# Antibody substitutions against an HPr family phosphocarrier protein

A loop aspartate, with another aspartate two positions away on either side, marks this site on an HPr family phosphocarrier protein from Lachnospiraceae. All structures and binding effects here are computed, not measured.

Target: MYNKKTVIRLNTLDDVQEFVGAASKCDFDIDLKYRQILIDAKSLLGVIGIGTNNDFKVCYMGDDQAFDNVVDKFTVA

Starting antibody Fv: VH: QVQLVQSGAEVKKPGASVKVSCKAFGYIFTRRRMHWVRQAPGQGLEWVGWIYLAGGATNYAQKFQGRVTMTRDTSISTAYMELSRLRSDDTAVYYCARNTSSLFSLGIWGQGTMVTVSS VL: DIQMTQSPSSVSASVGDRVTIACRASESILIFLNWYQQRPGKAPQLLIYAASILHSGVPSRFSGSGSGTDFTLTINSLQPEDFATYYCQQLFNETFTFGGGTKLEIK

This is the structural model for those sequences.
């Protein structure tokens, strides 16, 4: 199961690139969820395919301080 | 070199269970989830489910809910799929496949494991 | 579940022909569609992702198009090695449904 869940908002393409970049360095997979859609957090095309200015639920199990910091930066709640 | 190597062919009777293994080489095992896809002889591809290898969470196609169990052993980079209460229409080649960073696209496939269910 | 319908179920064509294969989703899947090629006796191979983007190493004679519910795979100038069955797969929701396949045979 996932032990880390939060809601993020990525407003610009630069935000998306920063988030995807940090996710891509993790040794674990990371899920983004939008409604019923499962998105690979390591895929720029998946996030852009939904669009910016949407809330995404970030779900993962693992420890990576750099990624945790980036998640916190974009957390909306 | 990135590859997935599956366990050998199985012959089972109806009502039995089968457990297929898939060992990963050449990458960090938990970095991507593992999918299982089956193909009955002469038929199309059928998605069975995935396992999130880091945490062990699973998602199964409705058809298999209650009969399939996907597990992993991260210490030996191996994923498993167990299918119980086998019937003759479970006869198929079972593939493990790993998604790439390109939208869960299944870019790396195991060689397949033939499971034959016969009385 | 999102149902994926492929047509035709089989097609015969000659080397050099242009072949078009259709895939229809029962509801909009945006661009979340992949195409796979499966040669006889082999595991499937990824061909196209995101409806239109060629996977690394795929020849430029392959192309994909569409969004929403209607998608096509086109092979320009068919080659002998293109004998295979082609599958679409939706990735929009967590059920990851495949189409029924299209078998491409050479005349």
């Amino acid at each position: 199961m996932y032990n880390k869940k939060t809601v993020i908002r990525l407003n610009t393409l630069d935000d998306v690139q920063e988030f995807v970049g940090a996710a891509s360095k993790c040794d674990f997979d990371i899920d983004l969820k939008y409604r019923q859609i499962l998105i690979d957090a390591k895929s720029l095309l998946g996030v852009i395919g939904i669009g910016t200015n949407n809330d995404f639920k970030v779900c993962y199990m693992g420890d990576d301080q750099a990624f945790d910091n980036v998640v916190d930066k974009f957390t909306v709640a | 070199q990135v590859q997935l190597v599956q366990s050998g062919a199985e012959v089972k009777k109806p009502g039995a269970s089968v457990k297929v293994s898939c060992k990963a080489f050449g990458y960090i095992f938990t970095r991507r989830r593992m999918h299982w896809v089956r193909q009955a002889p002469g038929q199309g591809l059928e998605w069975v489910g995935w396992i999130y290898l880091a945490g062990g969470a699973t998602n199964y196609a409705q058809k298999f809910q209650g009969r399939v169990t996907m597990t992993r052993d991260t210490s030996i980079s191996t994923a498993y799929m167990e299918l119980s209460r086998l019937r003759s229409d479970d006869t198929a080649v079972y593939y493990c496949a790993r998604n790439t960073s390109s939208l869960f696209s299944l870019g790396i496939w195991g060689q397949g494991t033939m499971v034959t269910v016969s009385s | 579940d999102i149902q994926m319908t492929q047509s035709p179920s089989s097609v015969s064509a000659s080397v050099g022909d242009r072949v078009t294969i259709a895939c229809r989703a029962s509801e909009s899947i945006l661009i979340f569609l992949n195409w796979y090629q499966q040669r006889p006796g082999k595991a499937p191979q990824l061909l196209i992702y995101a409806a239109s983007i060629l996977h690394s190493g795929v020849p430029s004679r392959f192309s994909g198009s569409g969004s929403g519910t209607d998608f096509t795979l086109t092979i320009n100038s068919l080659q002998p090695e293109d004998f295979a069955t082609y599958y679409c797969q939706q990735l929009f929701n967590e059920t990851f449904t495949f189409g029924g396949g299209t078998k491409l045979e050479i005349k």

Numbering is sequential along each chain. Binder residues carry VH or VL; the rest, including that aspartate, Asp29, are the target's. Each step modifies the reference, the best design so far.

## Step 1: VH Tyr52 to Arg, VL Phe32 to Ile

Q: Does this pair make a worse binder than the reference?

A: Yes, predicted binding is worse. VH Tyr52 lies against Tyr2 and Asp29, and VL Phe32 against Ile50. The variant cannot be placed reliably, so its contacts are unknown.

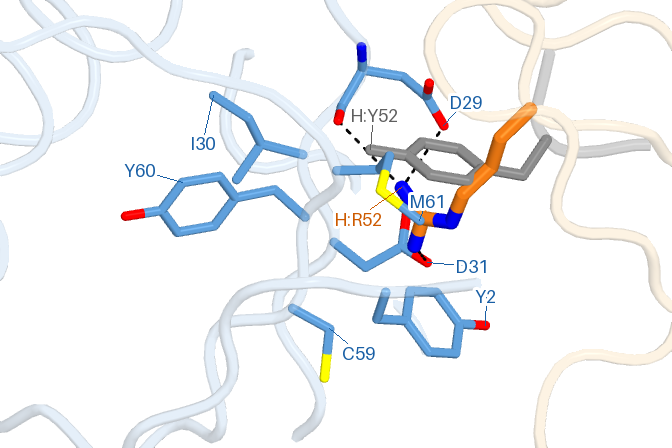
VH Tyr52 to Arg (old side chain gray, new orange) near Tyr2, Asp29 and Met61 (target, blue). In every panel, a dashed line is a polar contact in that particular model; some don't hold up in repeat predictions, and the text doesn't count them.

## Step 2: VH Ile28 to Thr, VH Ala54 to Ser

Q: Is this pair beneficial, detrimental or neutral?

A: Detrimental, as modelled. VH Ile28 rests on Asp27, while VH Ala54 grazes Phe28 and Met61. Added polarity may suit these spots poorly, but no dependable structure emerges.

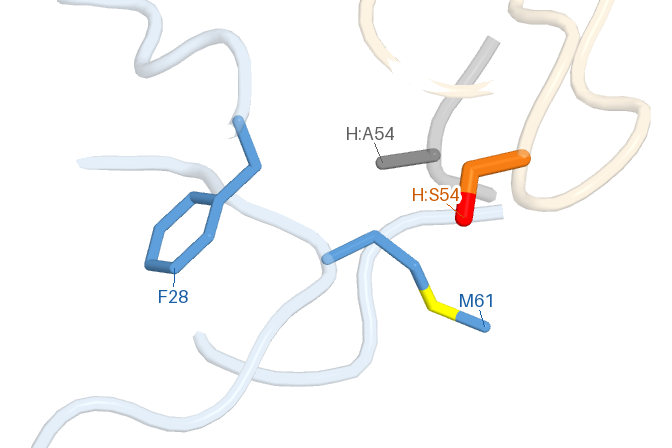
VH Ala54 to Ser near Phe28 and Met61.

## Step 3: VH Leu103 to Ala, VH Phe104 to Thr

Q: What would you anticipate for binding?

A: A predicted decline. VH Leu103 covers Leu45 and Gly46, and VH Phe104 spans Leu38 through Asp40. Smaller side chains probably sacrifice hydrophobic packing, though the variant's placement is uncertain.

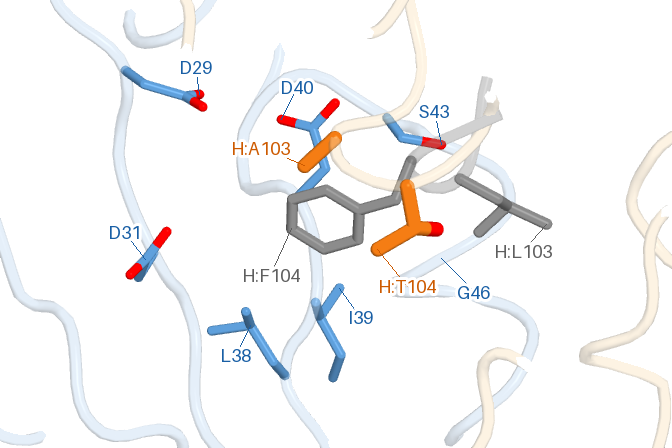
VH Leu103 to Ala and VH Phe104 to Thr, overlaid on the reference pose near Leu38, Asp40 and Gly46.

## Step 4: VH Arg31 to Gly, VH Ser101 to Ala

Q: Does binding suffer?

A: Yes, it is computed to weaken. VH Arg31 forms a salt bridge with Asp27 and hydrogen bonds to the Ser24 and Cys26 backbones, which glycine cannot reproduce. VH Ser101 bonds to Ser43 through its own backbone. The new contacts are unresolved.

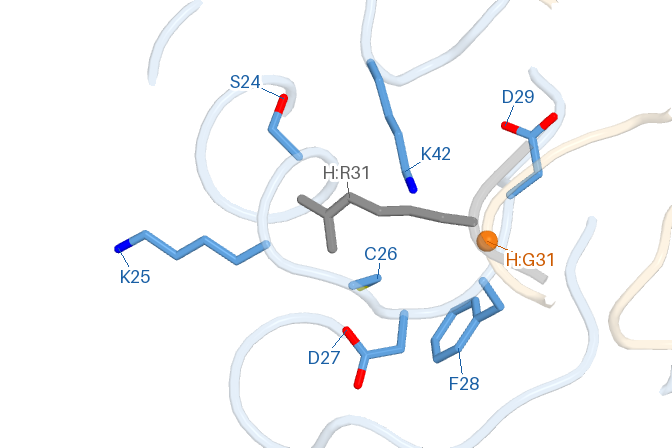
VH Arg31 to Gly, overlaid on the reference pose near Ser24, Cys26 and Asp27.

## Step 5: VH Thr100 to Phe

Q: Which label fits: beneficial, detrimental or neutral?

A: Detrimental, by prediction. VH Thr100 only brushes Asp40. A bulky ring might disturb CDR-H3, but there is no trustworthy pose to check.

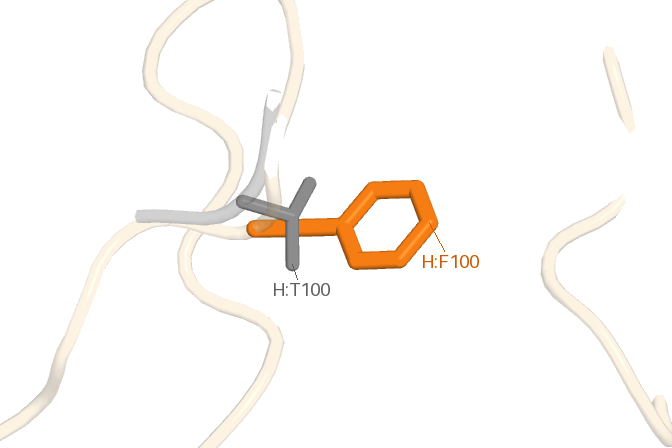
VH Thr100 to Phe, with no target residue close enough to draw.

## Step 6: VH Ala57 to Phe

Q: What outcome would you expect?

A: A large predicted improvement, giving a new reference. In CDR-H2, alanine scarcely reaches Met1, whereas phenylalanine lies against Met1 and Tyr2, probably burying more nonpolar surface.

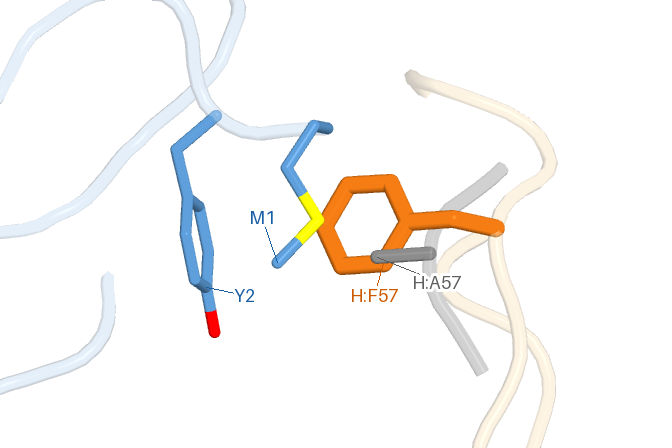
VH Ala57 to Phe near Met1 and Tyr2.

## Step 7: VH Leu103 to Ser

Q: Is this variant worse than the reference?

A: Yes, it is modelled to bind worse. Packing against Gly46 gives way to a backbone hydrogen bond with Asp40. CDR-H1 also loses contacts with Ser24 and Asp27, which may be the real cost.

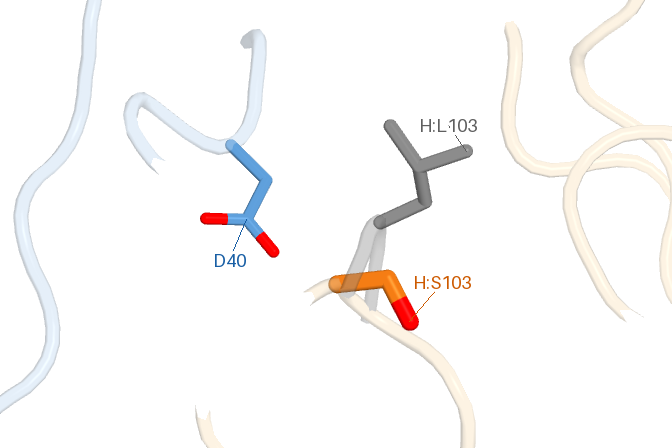
VH Leu103 to Ser near Asp40, with the reference overlaid on the new pose.

## Step 8: VH Ile28 to Thr, VL Leu91 to His

Q: Beneficial, detrimental or neutral?

A: Detrimental, as computed. VH Ile28 meets Asp27 and VL Leu91 skims Leu38, but neither replacement keeps a stable contact. CDR-H1 hydrogen bonds to Ser24 and Asp27 also disappear.

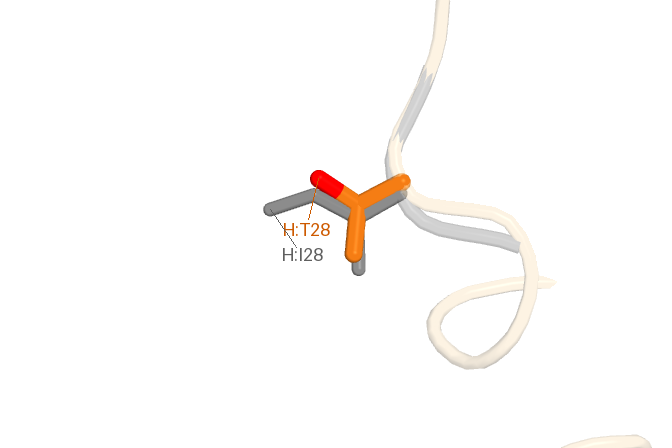
VH Ile28 to Thr, with the reference overlaid on the new pose and no target residue nearby.

## Step 9: VL Leu91 to His

Q: What would you anticipate from this substitution alone?

A: A predicted decline. Both side chains merely graze Leu38, so the cause may be indirect: CDR-H1 again loses contacts with Ser24 and Asp27.

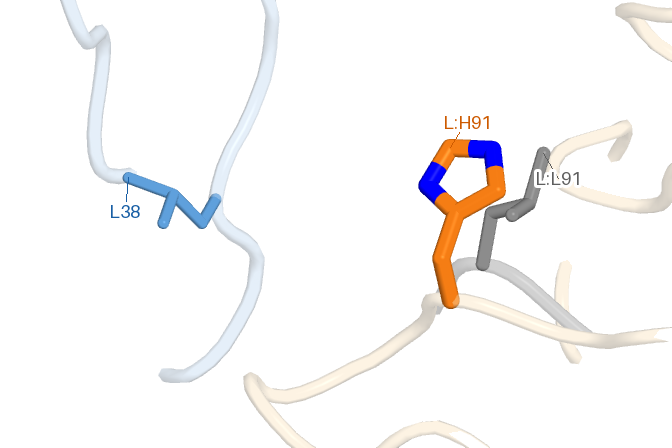
VL Leu91 to His near Leu38.

## Step 10: VH Tyr52 to Ile, VL Leu91 to His

Q: Does this pair weaken binding?

A: No, predicted binding improves, and both substitutions enter the reference. Isoleucine still meets Tyr2 and Asp29 but gives up tyrosine's hydrogen bonds and Met61 contact. Since histidine alone hurts, isoleucine appears responsible, at least in this pairing, perhaps through a more compact fit.

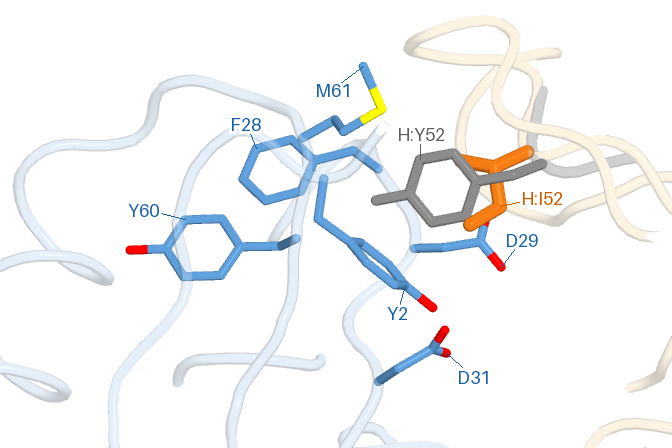
VH Tyr52 to Ile near Tyr2, Asp29 and Met61.

## Step 11: VH Ile52 to Arg

Q: Is arginine here beneficial, detrimental or neutral?

A: Strongly detrimental, by prediction. It gains a salt bridge with Asp31, but VH Phe57 loses Tyr2 and VH Arg31 loses Ser24. VH Arg33 already pairs with Asp31, so another long cation may crowd the site.

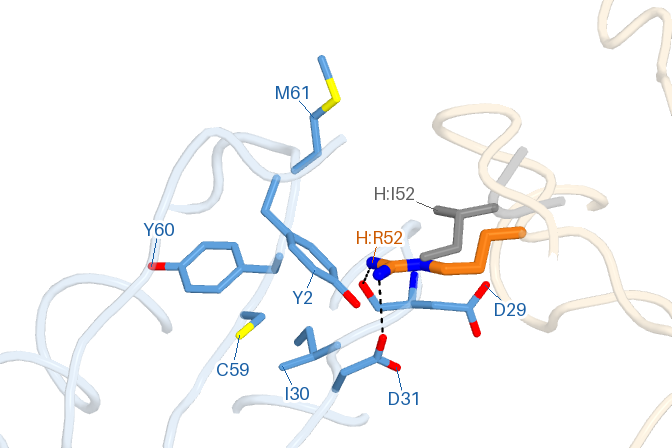
VH Ile52 to Arg near Tyr2, Asp29 and Asp31.

## Step 12: VL Ile31 to Thr, VL Tyr49 to Phe

Q: How would you expect binding to respond?

A: Essentially no change is predicted, and the reference stays. VL position 31 makes no lasting contact either way, and framework position VL 49 loosens against Leu45 at little apparent cost.

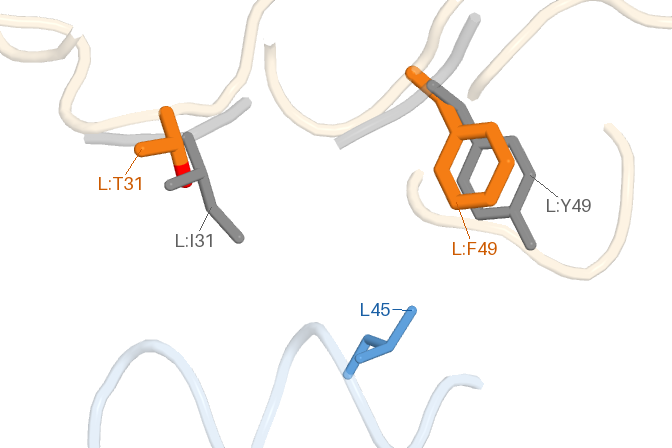
VL Ile31 to Thr and VL Tyr49 to Phe, shown with Leu45.

## Step 13: VH Arg33 to Lys, VH Ser101 to Arg

Q: Is the result a worse binder?

A: Yes, far worse as modelled. Lysine keeps the salt bridges with Asp29 and Asp31 but loses packing and a backbone hydrogen bond to Asp29. VH position 101 goes from brushing Lys42 and Ser43 to bonding with Ser43. Looser packing or repulsion from Lys42 could be responsible; neither substitution is tested alone.

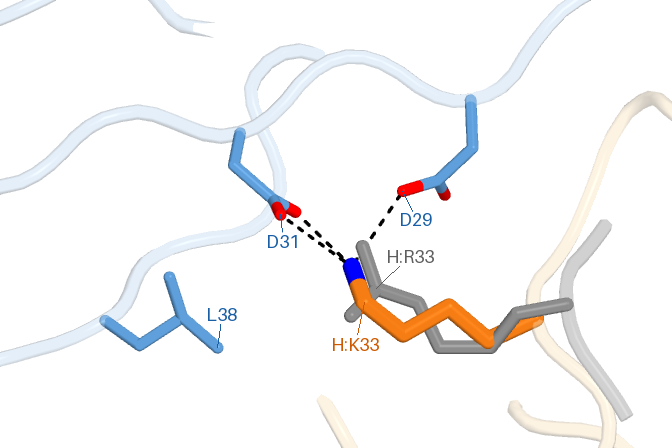
VH Arg33 to Lys near Asp29, Asp31 and Leu38.

## Step 14: VH Ile28 to Val, VH Phe57 to Leu

Q: Would you call this pair beneficial, detrimental or neutral?

A: Beneficial, as computed, and both join the reference. Valine preserves the Asp27 contact, while leucine keeps Tyr2 and releases Met1. Both remain hydrophobic, but the contacts do not explain the gain.

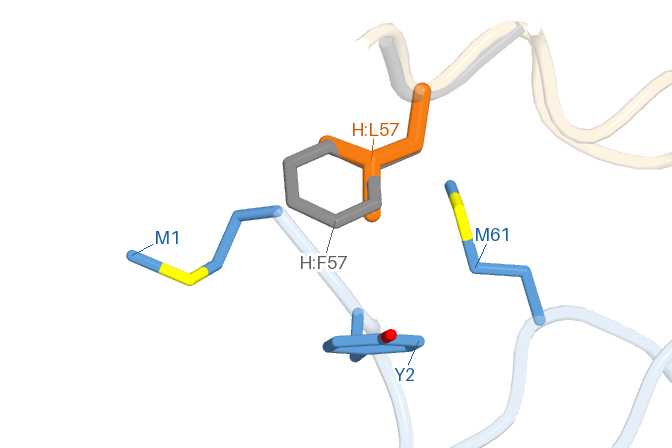
VH Phe57 to Leu near Met1, Tyr2 and Met61.

## Step 15: VH Thr30 to Asp, VH Arg31 to Lys

Q: What outcome would you anticipate?

A: A steep predicted decline. Aspartate loses threonine's hydrogen bond to the Asp27 backbone and may be repelled by the acidic loop. Lysine leans on Asp27 and Phe28 without arginine's salt bridge or hydrogen bonds, and the binder shifts.

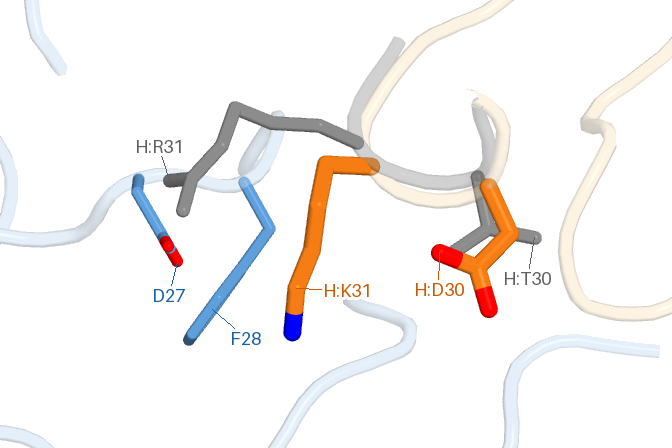
VH Thr30 to Asp and VH Arg31 to Lys near Asp27 and Phe28, with the reference overlaid on the new pose.

## Step 16: VH Leu103 to Ser

Q: Does this substitution make the current reference worse?

A: No, predicted binding improves, and serine is carried forward. It trades Ser43 and Leu45 contacts for a backbone hydrogen bond with Asp40, while VH Ser102 bonds to Ser43 and VH Arg32 pairs with Asp29. Unlike in step 7, CDR-H1 keeps its hold on Ser24 and Asp27, suggesting that serine's value depends on the surrounding substitutions.

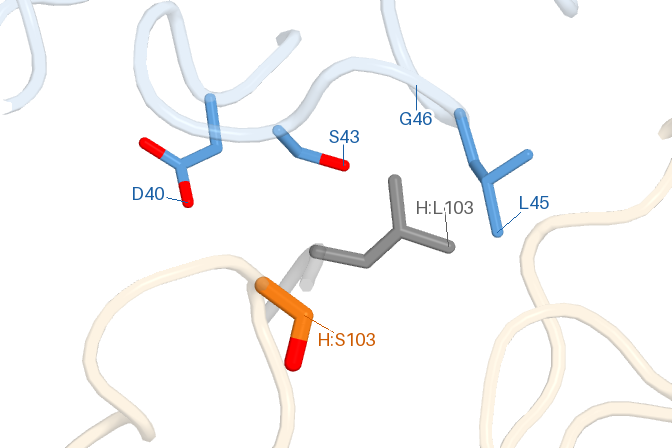
VH Leu103 to Ser near Asp40, Ser43 and Leu45.

## Step 17: VH Val28 to Thr, VH Ile52 to Arg

Q: Which applies: beneficial, detrimental or neutral?

A: Strongly detrimental, as modelled. Threonine retains the Asp27 contact. Arginine exchanges Tyr2 packing for salt bridges with Asp29 and Asp31, while VH Arg32 and VH Arg33 each lose a bond to Asp29. As in step 11, the arginines may compete.

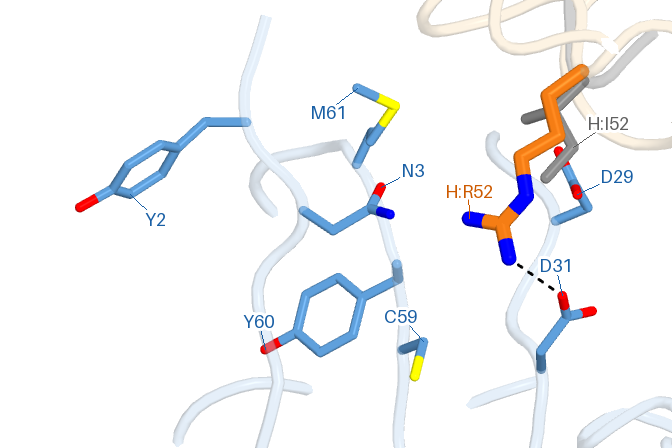
VH Ile52 to Arg near Tyr2, Asp29 and Asp31.

## Step 18: VH Arg32 to Tyr

Q: What would you expect for binding?

A: A large predicted decline. Arginine bridges Asp29 and Asp40, whereas tyrosine hardly reaches Asp29. Those salt bridges apparently outweigh any repulsion between arginine and Lys42.

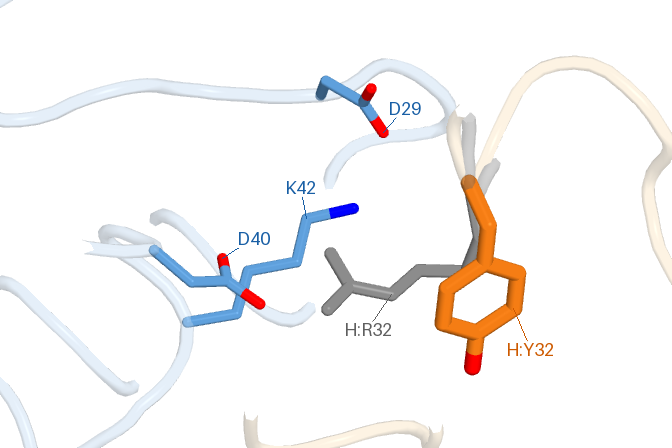
VH Arg32 to Tyr near Asp29, Asp40 and Lys42.

## The substitutions carried forward

The best design, from step 16, combines VH Ile28 to Val, VH Tyr52 to Ile, VH Ala57 to Leu, VH Leu103 to Ser and VL Leu91 to His. It is predicted to bind far better than the start, with a confidently modelled interface.

Sequence: VH: QVQLVQSGAEVKKPGASVKVSCKAFGYVFTRRRMHWVRQAPGQGLEWVGWIILAGGLTNYAQKFQGRVTMTRDTSISTAYMELSRLRSDDTAVYYCARNTSSSFSLGIWGQGTMVTVSS VL: DIQMTQSPSSVSASVGDRVTIACRASESILIFLNWYQQRPGKAPQLLIYAASILHSGVPSRFSGSGSGTDFTLTINSLQPEDFATYYCQQHFNETFTFGGGTKLEIK

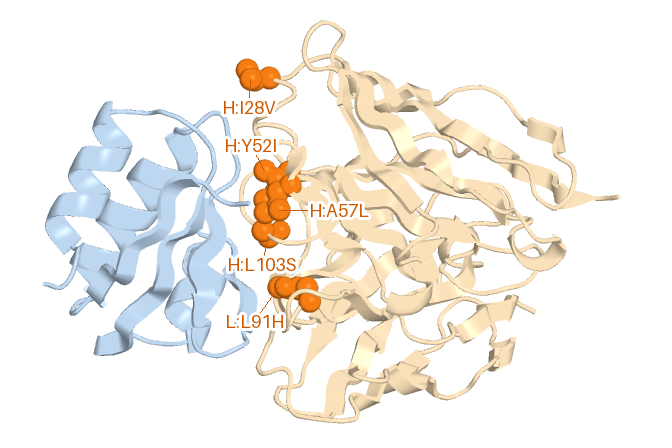
The whole complex, with the target pale blue, the binder pale orange and the changed side chains as orange spheres.

## What this target wants

The predictions favor arginines at VH 31, 32 and 33, facing Asp27, Asp29, Asp31 and Asp40, although only VH Arg32 is tested alone. Beside them, they favor hydrophobic side chains: valine at VH 28 against Asp27, and isoleucine at VH 52 and leucine at VH 57 against Tyr2.

In the model, VH Phe104, VL Phe32 and VL Phe92 cover the nonpolar surface around Ile37, Leu38, Ile39 and Ile50. Serine at VH 103 is favored only in the background where CDR-H1 keeps its contacts.

The predictions disfavor arginine at VH 52 despite its salt bridges, phenylalanine at VH 100 and tyrosine at VH 32. Paired substitutions also caution against threonine at VH 28, aspartate at VH 30, shrinking VH Phe104, and treating lysine as equivalent to arginine in CDR-H1.